Q: My target is S-adenosylmethionine decarboxylase from Candidatus Saccharibacteria: MQMEQVQALIFTIRQADTTRLDDLAYAEKTVHTLAELAGLHALESVSHQFSPQGVSVSLLLAESHATIHTWPESRGAYLSIATCRPLSEDTIETLRQAIADAFYTNTITIESAIL

My starting binder is an antibody Fv: VH: QVQLQQSGPGLVKPSGTLSLTCAVSGASIELHSFLSWVRQSPGRGLEWIGGIYLSGIANYSPSLKSRVTMSVDQPKNQFSLHLTSVTAADTAVYYCARREQLRIYWGQGTLVTVSS VL: DIQLTQSPSSLSVSVGDRVTITCRASQAIDNKLAWYQQKPGKAPKLLLYAADNLESGVPSRFSGSGSGTDFTLTISSLQPEDFATYYCQHGTGRAFFGGGTKVEIK

This is the structural model for those sequences.
């Protein structure tokens, strides 16, 4: 297995539903779903429910990672996905839409870098 | 060729539950498929009801959220809509839909009348 | 929520006419707008996606333009089978629909 081009994606999520942002099991399901939609193979996860609110989920993938960190108090989250090969524009849009559905928001910005 | 075939009763009594099923043929339901329901009536036009992924991630129209549930039966390659506490305002043609990337496949439509 | 405003709500036209239908989004949606044709008793049929990309099997007399908030569907020379209601739509998951434009025979 050779090191290919690496893509880093950051989804900045705003105006999201606070109940869903504070639901650890739901956030974990969401990150797993996004990894599968991106064609990435999940190995293990670690997660944490913060007090008084907020969750973090880190998903170890076969060759990369995916994470989400939420701030229900500001109705926001950051979700990052790293890939071993750049994703198509259609796949990235599929990810954006799934995030929008998961957290009840259309306010999502995407930053991408190819390394 | 992917086809969506709807089934379910066309008449539902007030306060009852509207239940419809959509059978998919020509392709398996995939993780990236967004399985949704839309309804159409003269007074409201086309109205998105909600949608669900295989994973259970679901988004429902805010106006219907308290009364709607959706499910996917992957072994049967089917997905279903349940709308509770129906009134005459829920009379409409109901369509199932499946999105695959840039393609949207529509069912044939089912007129559901809510009447005594 | 995103609002899509179509205009006009109806048109009376003749075969051969050039038809123009507009759709305005309440906020910028880049090029992420689709156009559907619906005939009575039938499900909507996709005509264009991503504002100006013609769906396979759709006649070339249909074209689209626009980005941001203002979008247009054009039928260059209306045919008898084109009398229908046309809808604009945004969203790949949650769907937002315009109110429709009924194109009917003069």
């Amino acid at each position: 297995m050779q090191m290919e081009q690496v893509q880093a994606l950051i989804f900045t999520i705003r105006q999201a539903d606070t109940t869903r942002l504070d639901d650890l099991a739901y956030a974990e399901k969401t990150v797993h779903t996004l990894a599968e939609l991106a064609g990435l193979h999940a190995l293990e996860s670690v997660s944490h429910q913060f007090s008084p609110q907020g969750v973090s989920v880190s998903l170890l993938l076969a060759e990369s990672h995916a994470t989400i960190h939420t701030w229900p108090e500001s109705r926001g989250a950051y979700l990052s996905i790293a890939t071993c090969r750049p994703l198509s524009e259609d796949t990235i849009e599929t990810l954006r839409q799934a995030i929008a559905d998961a957290f009840y928001t259309n306010t999502i910005t995407i930053e991408s870098a190819i390394l | 060729q992917v086809q969506l075939q709807q089934s379910g009763p066309g008449l539902v009594k007030p306060s009852g539950t509207l239940s419809l099923t959509c059978a998919v043929s020509g392709a398996s339901i995939e993780l990236h498929s967004f399985l949704s329901w839309v309804r159409q009536s003269p007074g409201r036009g086309l109205e998105w009801i909600g949608g669900i992924y295989l994973s259970g991630i679901a988004n429902y129209s805010p106006s219907l959220k308290s009364r709607v549930t959706m499910s996917v039966d992957q072994p049967k390659n089917q997905f279903s809509l349940h709308l509770t506490s129906v009134t005459a305002a829920d009379t409409a043609v109901y369509y199932c839909a499946r999105r695959e990337q840039l393609r949207i496949y529509w069912g044939q439509g089912t007129l559901v009348t809510v009447s005594s | 929520d995103i609002q899509l405003t179509q205009s006009p709500s109806s048109l009376s036209v003749s075969v051969g006419d050039r038809v123009t239908i507009t759709c305005r989004a309440s906020q910028a949606i880049d090029n992420k707008l689709a156009w559907y044709q619906q005939k009575p008793g039938k499900a909507p049929k996709l005509l264009l996606y991503a504002a100006d990309n013609l769906e396979s099997g759709v006649p070339s007399r249909f074209s689209g333009s626009g980005s941001g908030t203002d979008f247009t569907l054009t039928i260059s020379s209306l045919q008898p089978e084109d009398f229908a209601t046309y809808y604009c739509q945004h969203g790949t998951g949650r769907a937002f629909f315009g109110g429709g434009t009924k194109v009917e025979i003069k």

Where do they meet?

A: On a mostly helical surface. Numbering sequentially along each chain, VH Leu31, Ser55 and Ile57 cover target Thr30, Thr33, Glu36 and Leu37. VH Phe34, Tyr53 and Asn59 surround target Asp101, and VL Thr92 hydrogen-bonds to target Gln97. All structures and binding outcomes here are computed predictions, not measurements.

Q: Would ordering VH Ser55Glu give me a better binder?

A: No, a worse one is predicted. The serine packs against target Thr33 and hydrogen-bonds to it. Glutamate may be too long for that spot, though the design has no reliable pose to show it. The starting design remains the baseline.

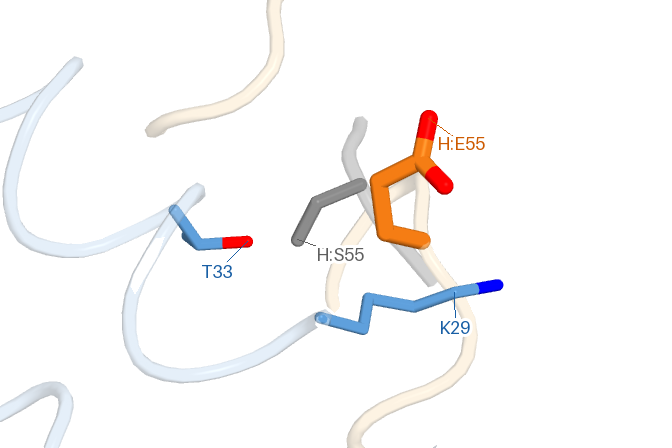
VH Ser55Glu near target Lys29 and Thr33, with the old side chain gray, the new one orange and target residues blue. Here and below, any dashes link polar atoms that lie close in one sampled model; the discussion ignores those that don't recur across predictions.

Q: True or false: VL Gly93Leu would boost affinity.

A: False; predicted affinity drops sharply. This CDR-L3 glycine only grazes target Asp101. Leucine's placement is uncertain, but the loop may need glycine's small size or flexibility.

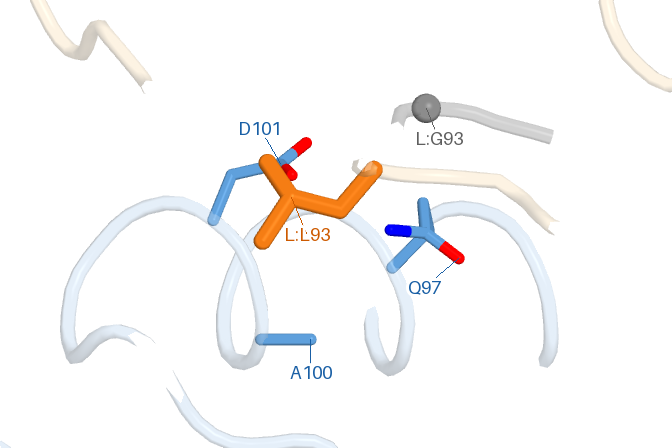
VL Gly93Leu, overlaid on the earlier pose, near target Gln97, Ala100 and Asp101.

Q: Is binding preserved with VH Ser55Asp, Asn59His and Arg99Val plus VL Gly93Asn?

A: No, predicted binding is greatly reduced. The replacements alter VH Ser55, which bonds to target Thr33, and VH Asn59, which rests on target Asp101 and Tyr104. VL Gly93 lies near Asp101, while VH Arg99 has no consistent contact. With four changes and no dependable pose, none can be singled out.

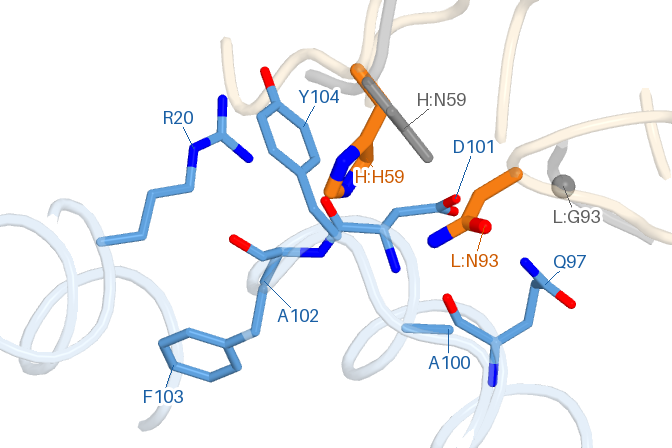
VH Asn59His and VL Gly93Asn, overlaid on the earlier pose, near target Arg20, Asp101 and Tyr104.

Q: Imagine a design differing from the baseline only by VH His32Val. How would its affinity compare?

A: Predicted affinity is roughly unchanged. Valine packs against target Leu37, which histidine only brushes, but this hydrophobic contact apparently adds little. Histidine stays.

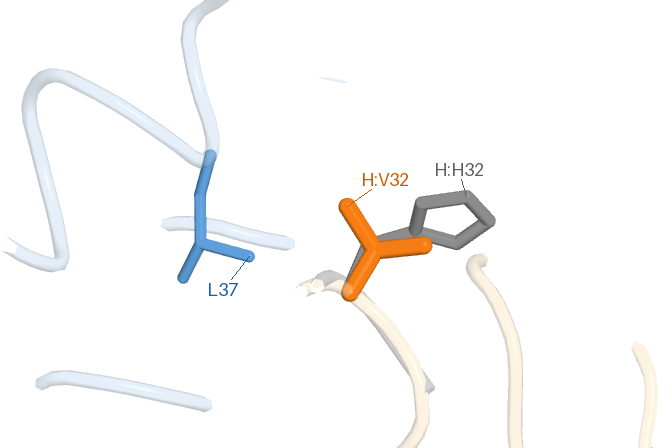
VH His32Val beside target Leu37.

Q: How does VL Thr92Gly compare with the baseline?

A: It far outperforms it in predicted affinity and becomes the new baseline. The hydrogen bond to target Gln97 gives way to light contacts with Arg96, Gln97, Ala100, Asp101 and Asn106, and VH Ile57 gains packing on target Tyr26. Glycine may let the loop settle differently, though such faint contacts hardly explain so large a gain.

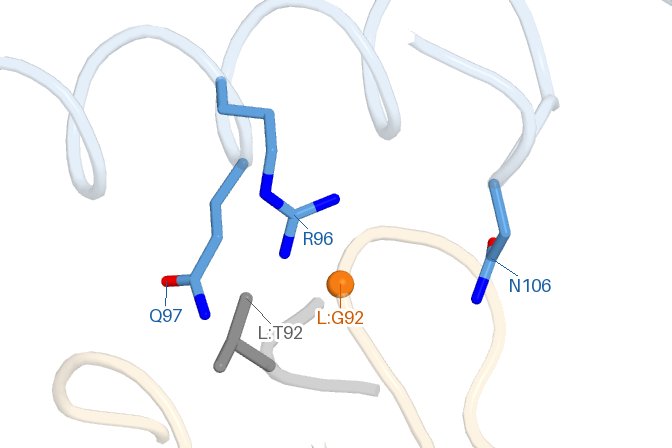
VL Thr92Gly near target Arg96, Gln97 and Asn106, with the old binder overlaid on the new pose.

Q: Would VH Leu102Tyr help or hurt the interaction?

A: It is predicted to help, and it carries forward. In CDR-H3, leucine skims target Glu93, Arg96 and Gln97, whereas tyrosine packs against Glu93, perhaps because its ring reaches farther. VH Ile57 also picks up target Lys29.

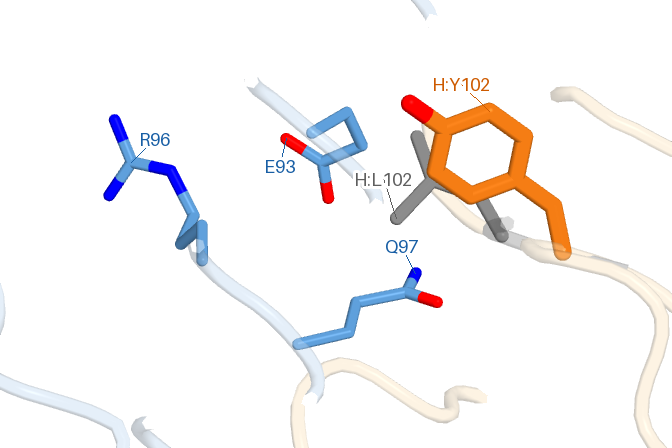
VH Leu102Tyr near target Glu93, Arg96 and Gln97.

Q: Would VH Gln101Arg give me a better binder than I have now?

A: No, it is expected to be worse. Arginine keeps the hydrogen bonds to target Asp90 and Gln97, trades packing on Glu93 for Asp90 and Thr94, and bonds to Thr94. VL gains contacts too, but VH Ile57 loses target Lys29 and VH Asn59 loses a hydrogen bond to target Asp101. Fitting the longer side chain may cost more than it earns.

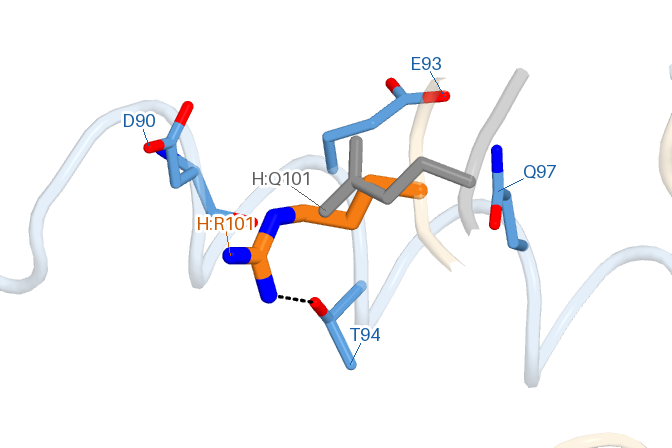
VH Gln101Arg among target Asp90, Glu93, Thr94 and Gln97.

Q: True or false: VL Lys32Arg would raise affinity.

A: False; computed affinity goes down. Lysine scarcely reaches target Glu93. Arginine forms a salt bridge with it but also lies against target Arg96, where like charges may offset the benefit. VH Ile57 loses target Lys29, although VL gains packing on target Tyr104 and Asn106.

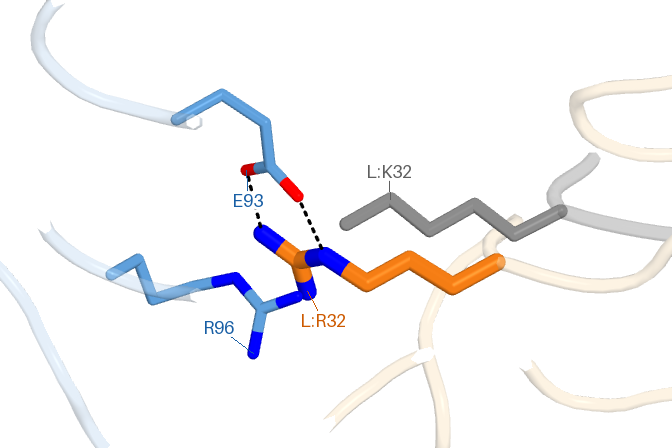
VL Lys32Arg beside target Glu93 and Arg96.

Q: Is binding preserved with VH His32Ser and Leu54Ser plus VL Lys32Arg and Gly92Thr?

A: Preserved and improved, the prediction says, so all four enter the baseline. VL Arg32 again meets target Glu93 and Arg96, and the restored VL Thr92 packs against target Gln97 and bonds to Asn106. Neither VH replacement changes its own contacts, faint at 32 and absent at 54. Elsewhere, VH Leu31 gains target Thr33, VH Trp48 gains target Tyr104, and VH Asn59 trades contacts with target Asp101 for a bond to Arg20.

Both VL choices fare worse in the earlier single comparisons, so context seems to matter, and no one replacement earns the credit.

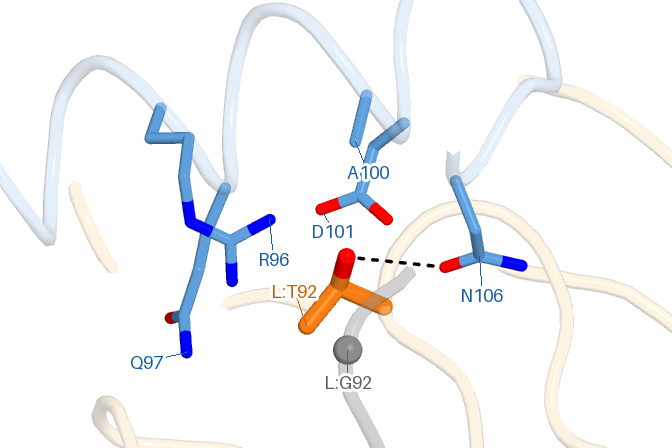
VL Gly92Thr near target Gln97, Asp101 and Asn106.

Q: Suppose only VH Gly56Ser is added. Where would affinity stand?

A: Far below the baseline, as modelled. Either residue just grazes target Lys29, so local contacts don't explain it. Serine might strain the CDR-H2 turn; farther away, VL Thr92 loses its bond to target Asn106.

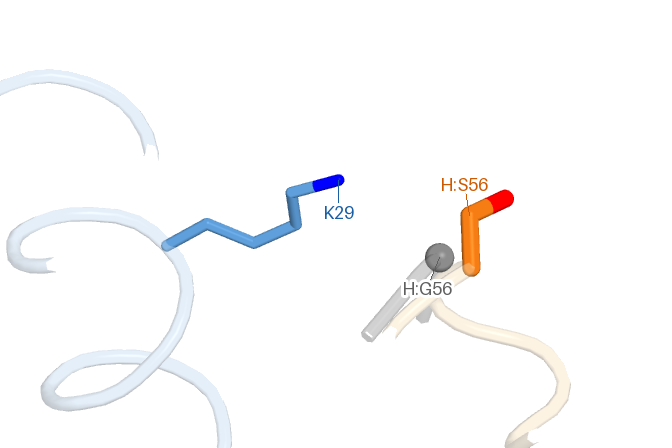
VH Gly56Ser beside target Lys29.

Q: How does VH Leu31Asn measure up against the baseline?

A: Its predicted affinity falls far short. Leucine lies across target Thr33, Glu36 and Leu37, while asparagine barely reaches Glu36. A polar amide probably cannot replace that nonpolar packing. VH Trp48 and Asn59 lose contacts as well.

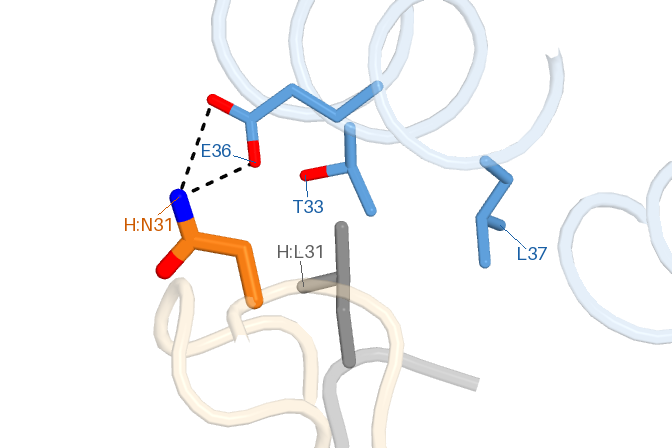
VH Leu31Asn near target Thr33, Glu36 and Leu37.

Q: Would VH Tyr102Ile help or hurt?

A: It hurts predicted binding badly. Tyrosine now touches target Glu93 and Gln97 only lightly, and isoleucine makes no lasting contact. VH Trp48 loses target Tyr104, and VH Asn59 loses bonds to the target backbone at Asp101 and Ala102. Since leucine also trails tyrosine, the ring may help seat the binder.

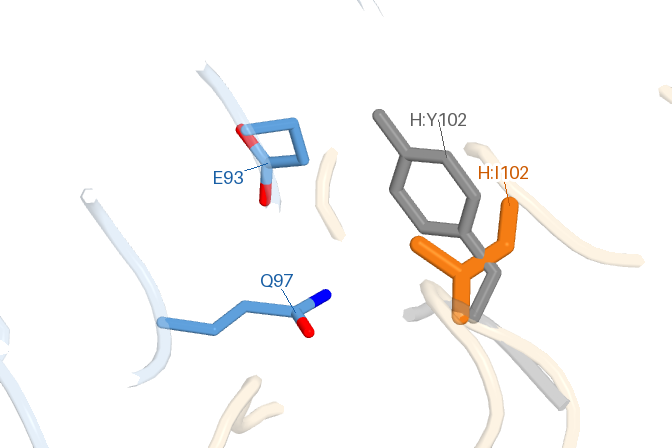
VH Tyr102Ile near target Glu93 and Gln97.

Q: Would ordering VH Leu31Pro and Gln101Asn with VL Arg32Glu and Thr92Phe get me a better binder?

A: No, the prediction is a worse one. VL Glu32 forms a salt bridge with target Arg96, and VL Phe92 packs against target Arg96 and Gln97. However, VH Pro31 keeps only target Glu36, and the shorter VH Asn101 loses the bonds to target Asp90, Thr94 and Gln97. The losses may outweigh the gains, but the effects cannot be separated.

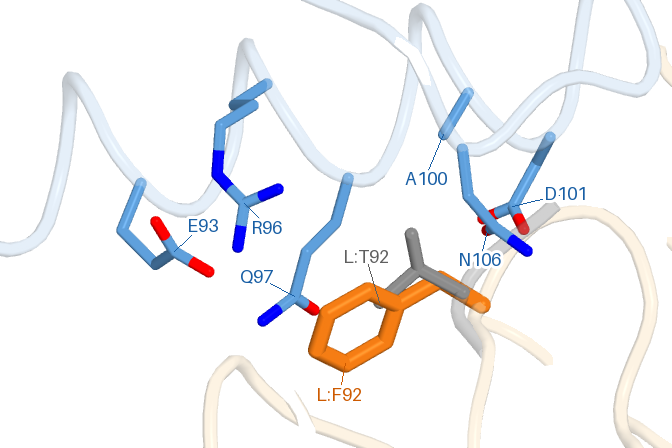
VL Thr92Phe near target Arg96, Gln97 and Asn106.

Q: True or false: VH Ser32Leu and Tyr102Phe with VL Arg32His and Gly91Leu would boost affinity.

A: False; modelled affinity falls steeply. VH Phe102 packs against target Glu93, but VL His32 lacks arginine's salt bridge, and neither new leucine holds a contact. VH Leu31 also loses its packing on target Thr33, Glu36 and Leu37. Any of the four could contribute.

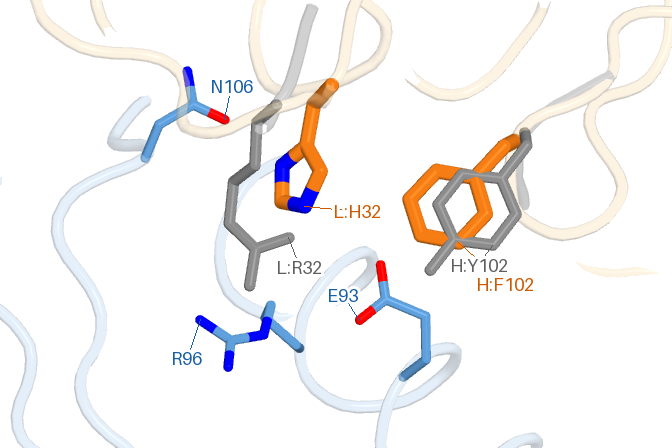
VL Arg32His and VH Tyr102Phe near target Glu93, Arg96 and Asn106.

Q: Is binding preserved with VL Gly91Tyr?

A: No, it is predicted to weaken. Glycine brushes target Asn106, while tyrosine finds no steady partner. Its bulk may disturb CDR-L3 without offering anything in return.

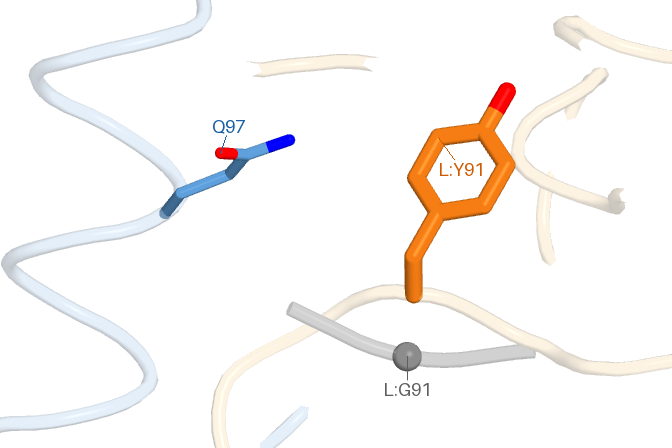
VL Gly91Tyr near target Gln97, with the old binder overlaid on the new pose.

Q: Imagine the baseline with only VH Tyr53Asn. How would that compare?

A: Its expected affinity is much lower. Tyrosine packs against target Ala98 and Asp101 and hydrogen-bonds to Asp101. Asparagine is probably too short to do both jobs, though no trustworthy pose emerges.

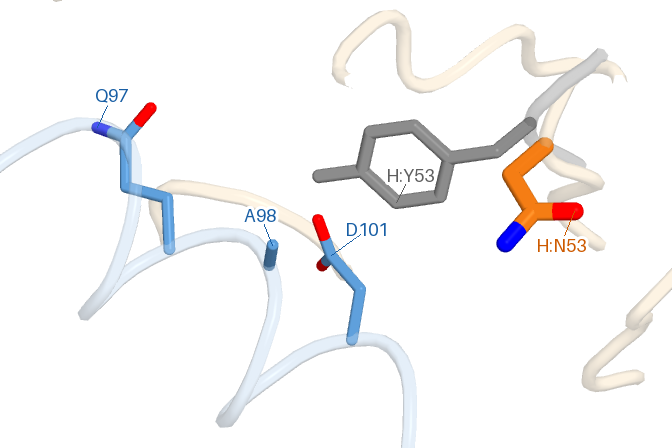
VH Tyr53Asn, overlaid on the earlier pose, near target Gln97, Ala98 and Asp101.

Q: Would VH Phe34Tyr and Ala58Thr with VL Thr92Phe and Gly93Ser help or hurt?

A: They are predicted to hurt greatly. VH Thr58 adds a bond to target Arg20 and VL Ser93 bonds to target Asp101, but the pose shifts. VH Tyr34 only grazes Asp101, VL Phe92 lacks the bond to target Asn106, and VH Leu31 and Trp48 lose packing. Gains at VH Ser32 and Asn59 apparently cannot compensate, and no single replacement can be blamed.

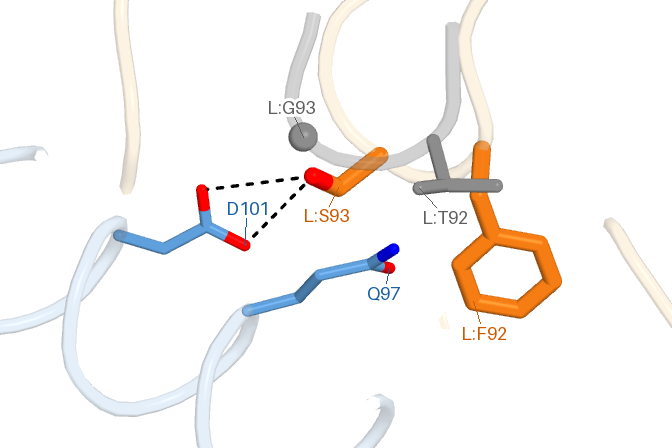
VL Thr92Phe and Gly93Ser near target Gln97 and Asp101, with the old binder overlaid on the new pose.

Q: Which design is best overall?

A: The one with VH His32Ser, Leu54Ser and Leu102Tyr plus VL Lys32Arg, with VL Thr92 restored. It is predicted to bind far better than the start, with a confidently modelled interface: VH: QVQLQQSGPGLVKPSGTLSLTCAVSGASIELSSFLSWVRQSPGRGLEWIGGIYSSGIANYSPSLKSRVTMSVDQPKNQFSLHLTSVTAADTAVYYCARREQYRIYWGQGTLVTVSS VL: DIQLTQSPSSLSVSVGDRVTITCRASQAIDNRLAWYQQKPGKAPKLLLYAADNLESGVPSRFSGSGSGTDFTLTISSLQPEDFATYYCQHGTGRAFFGGGTKVEIK

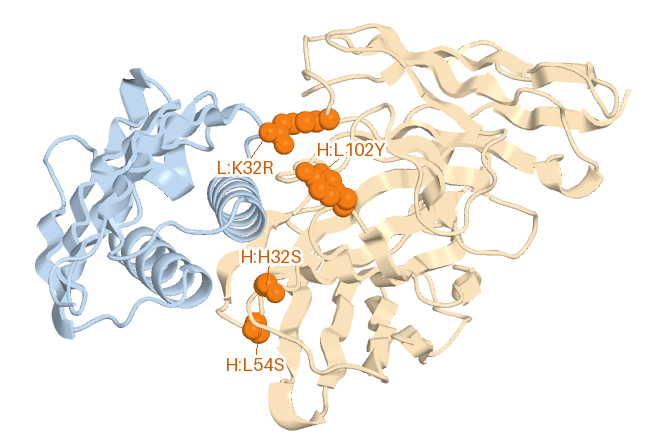
The final complex, with the target pale blue, the binder pale orange and side chains that differ from the start as orange spheres.

Q: What does this target want from a binder?

A: Around target Thr33, the predictions favor nonpolar packing from VH Leu31 and Ile57 and a small hydroxyl side chain at VH 55. Target Asp101 takes aromatic packing from VH Phe34 and Tyr53, a hydrogen bond from that tyrosine, and a salt bridge from VH Arg99. VH Asn59 links target Arg20 with the stretch from Asp101 to Tyr104.

Along target Asp90 to Gln97, they favor glutamine at VH 101 and tyrosine at VH 102. VL Arg32 and Thr92 also engage that helix, but come out ahead only in combination with the two new VH serines.

They disfavor glutamate at VH 55, asparagine at VH 31 or 53, and replacing the glycines at VH 56, VL 91 and VL 93. An added salt bridge or hydrogen bond is no assurance of better predicted binding when contacts elsewhere are lost.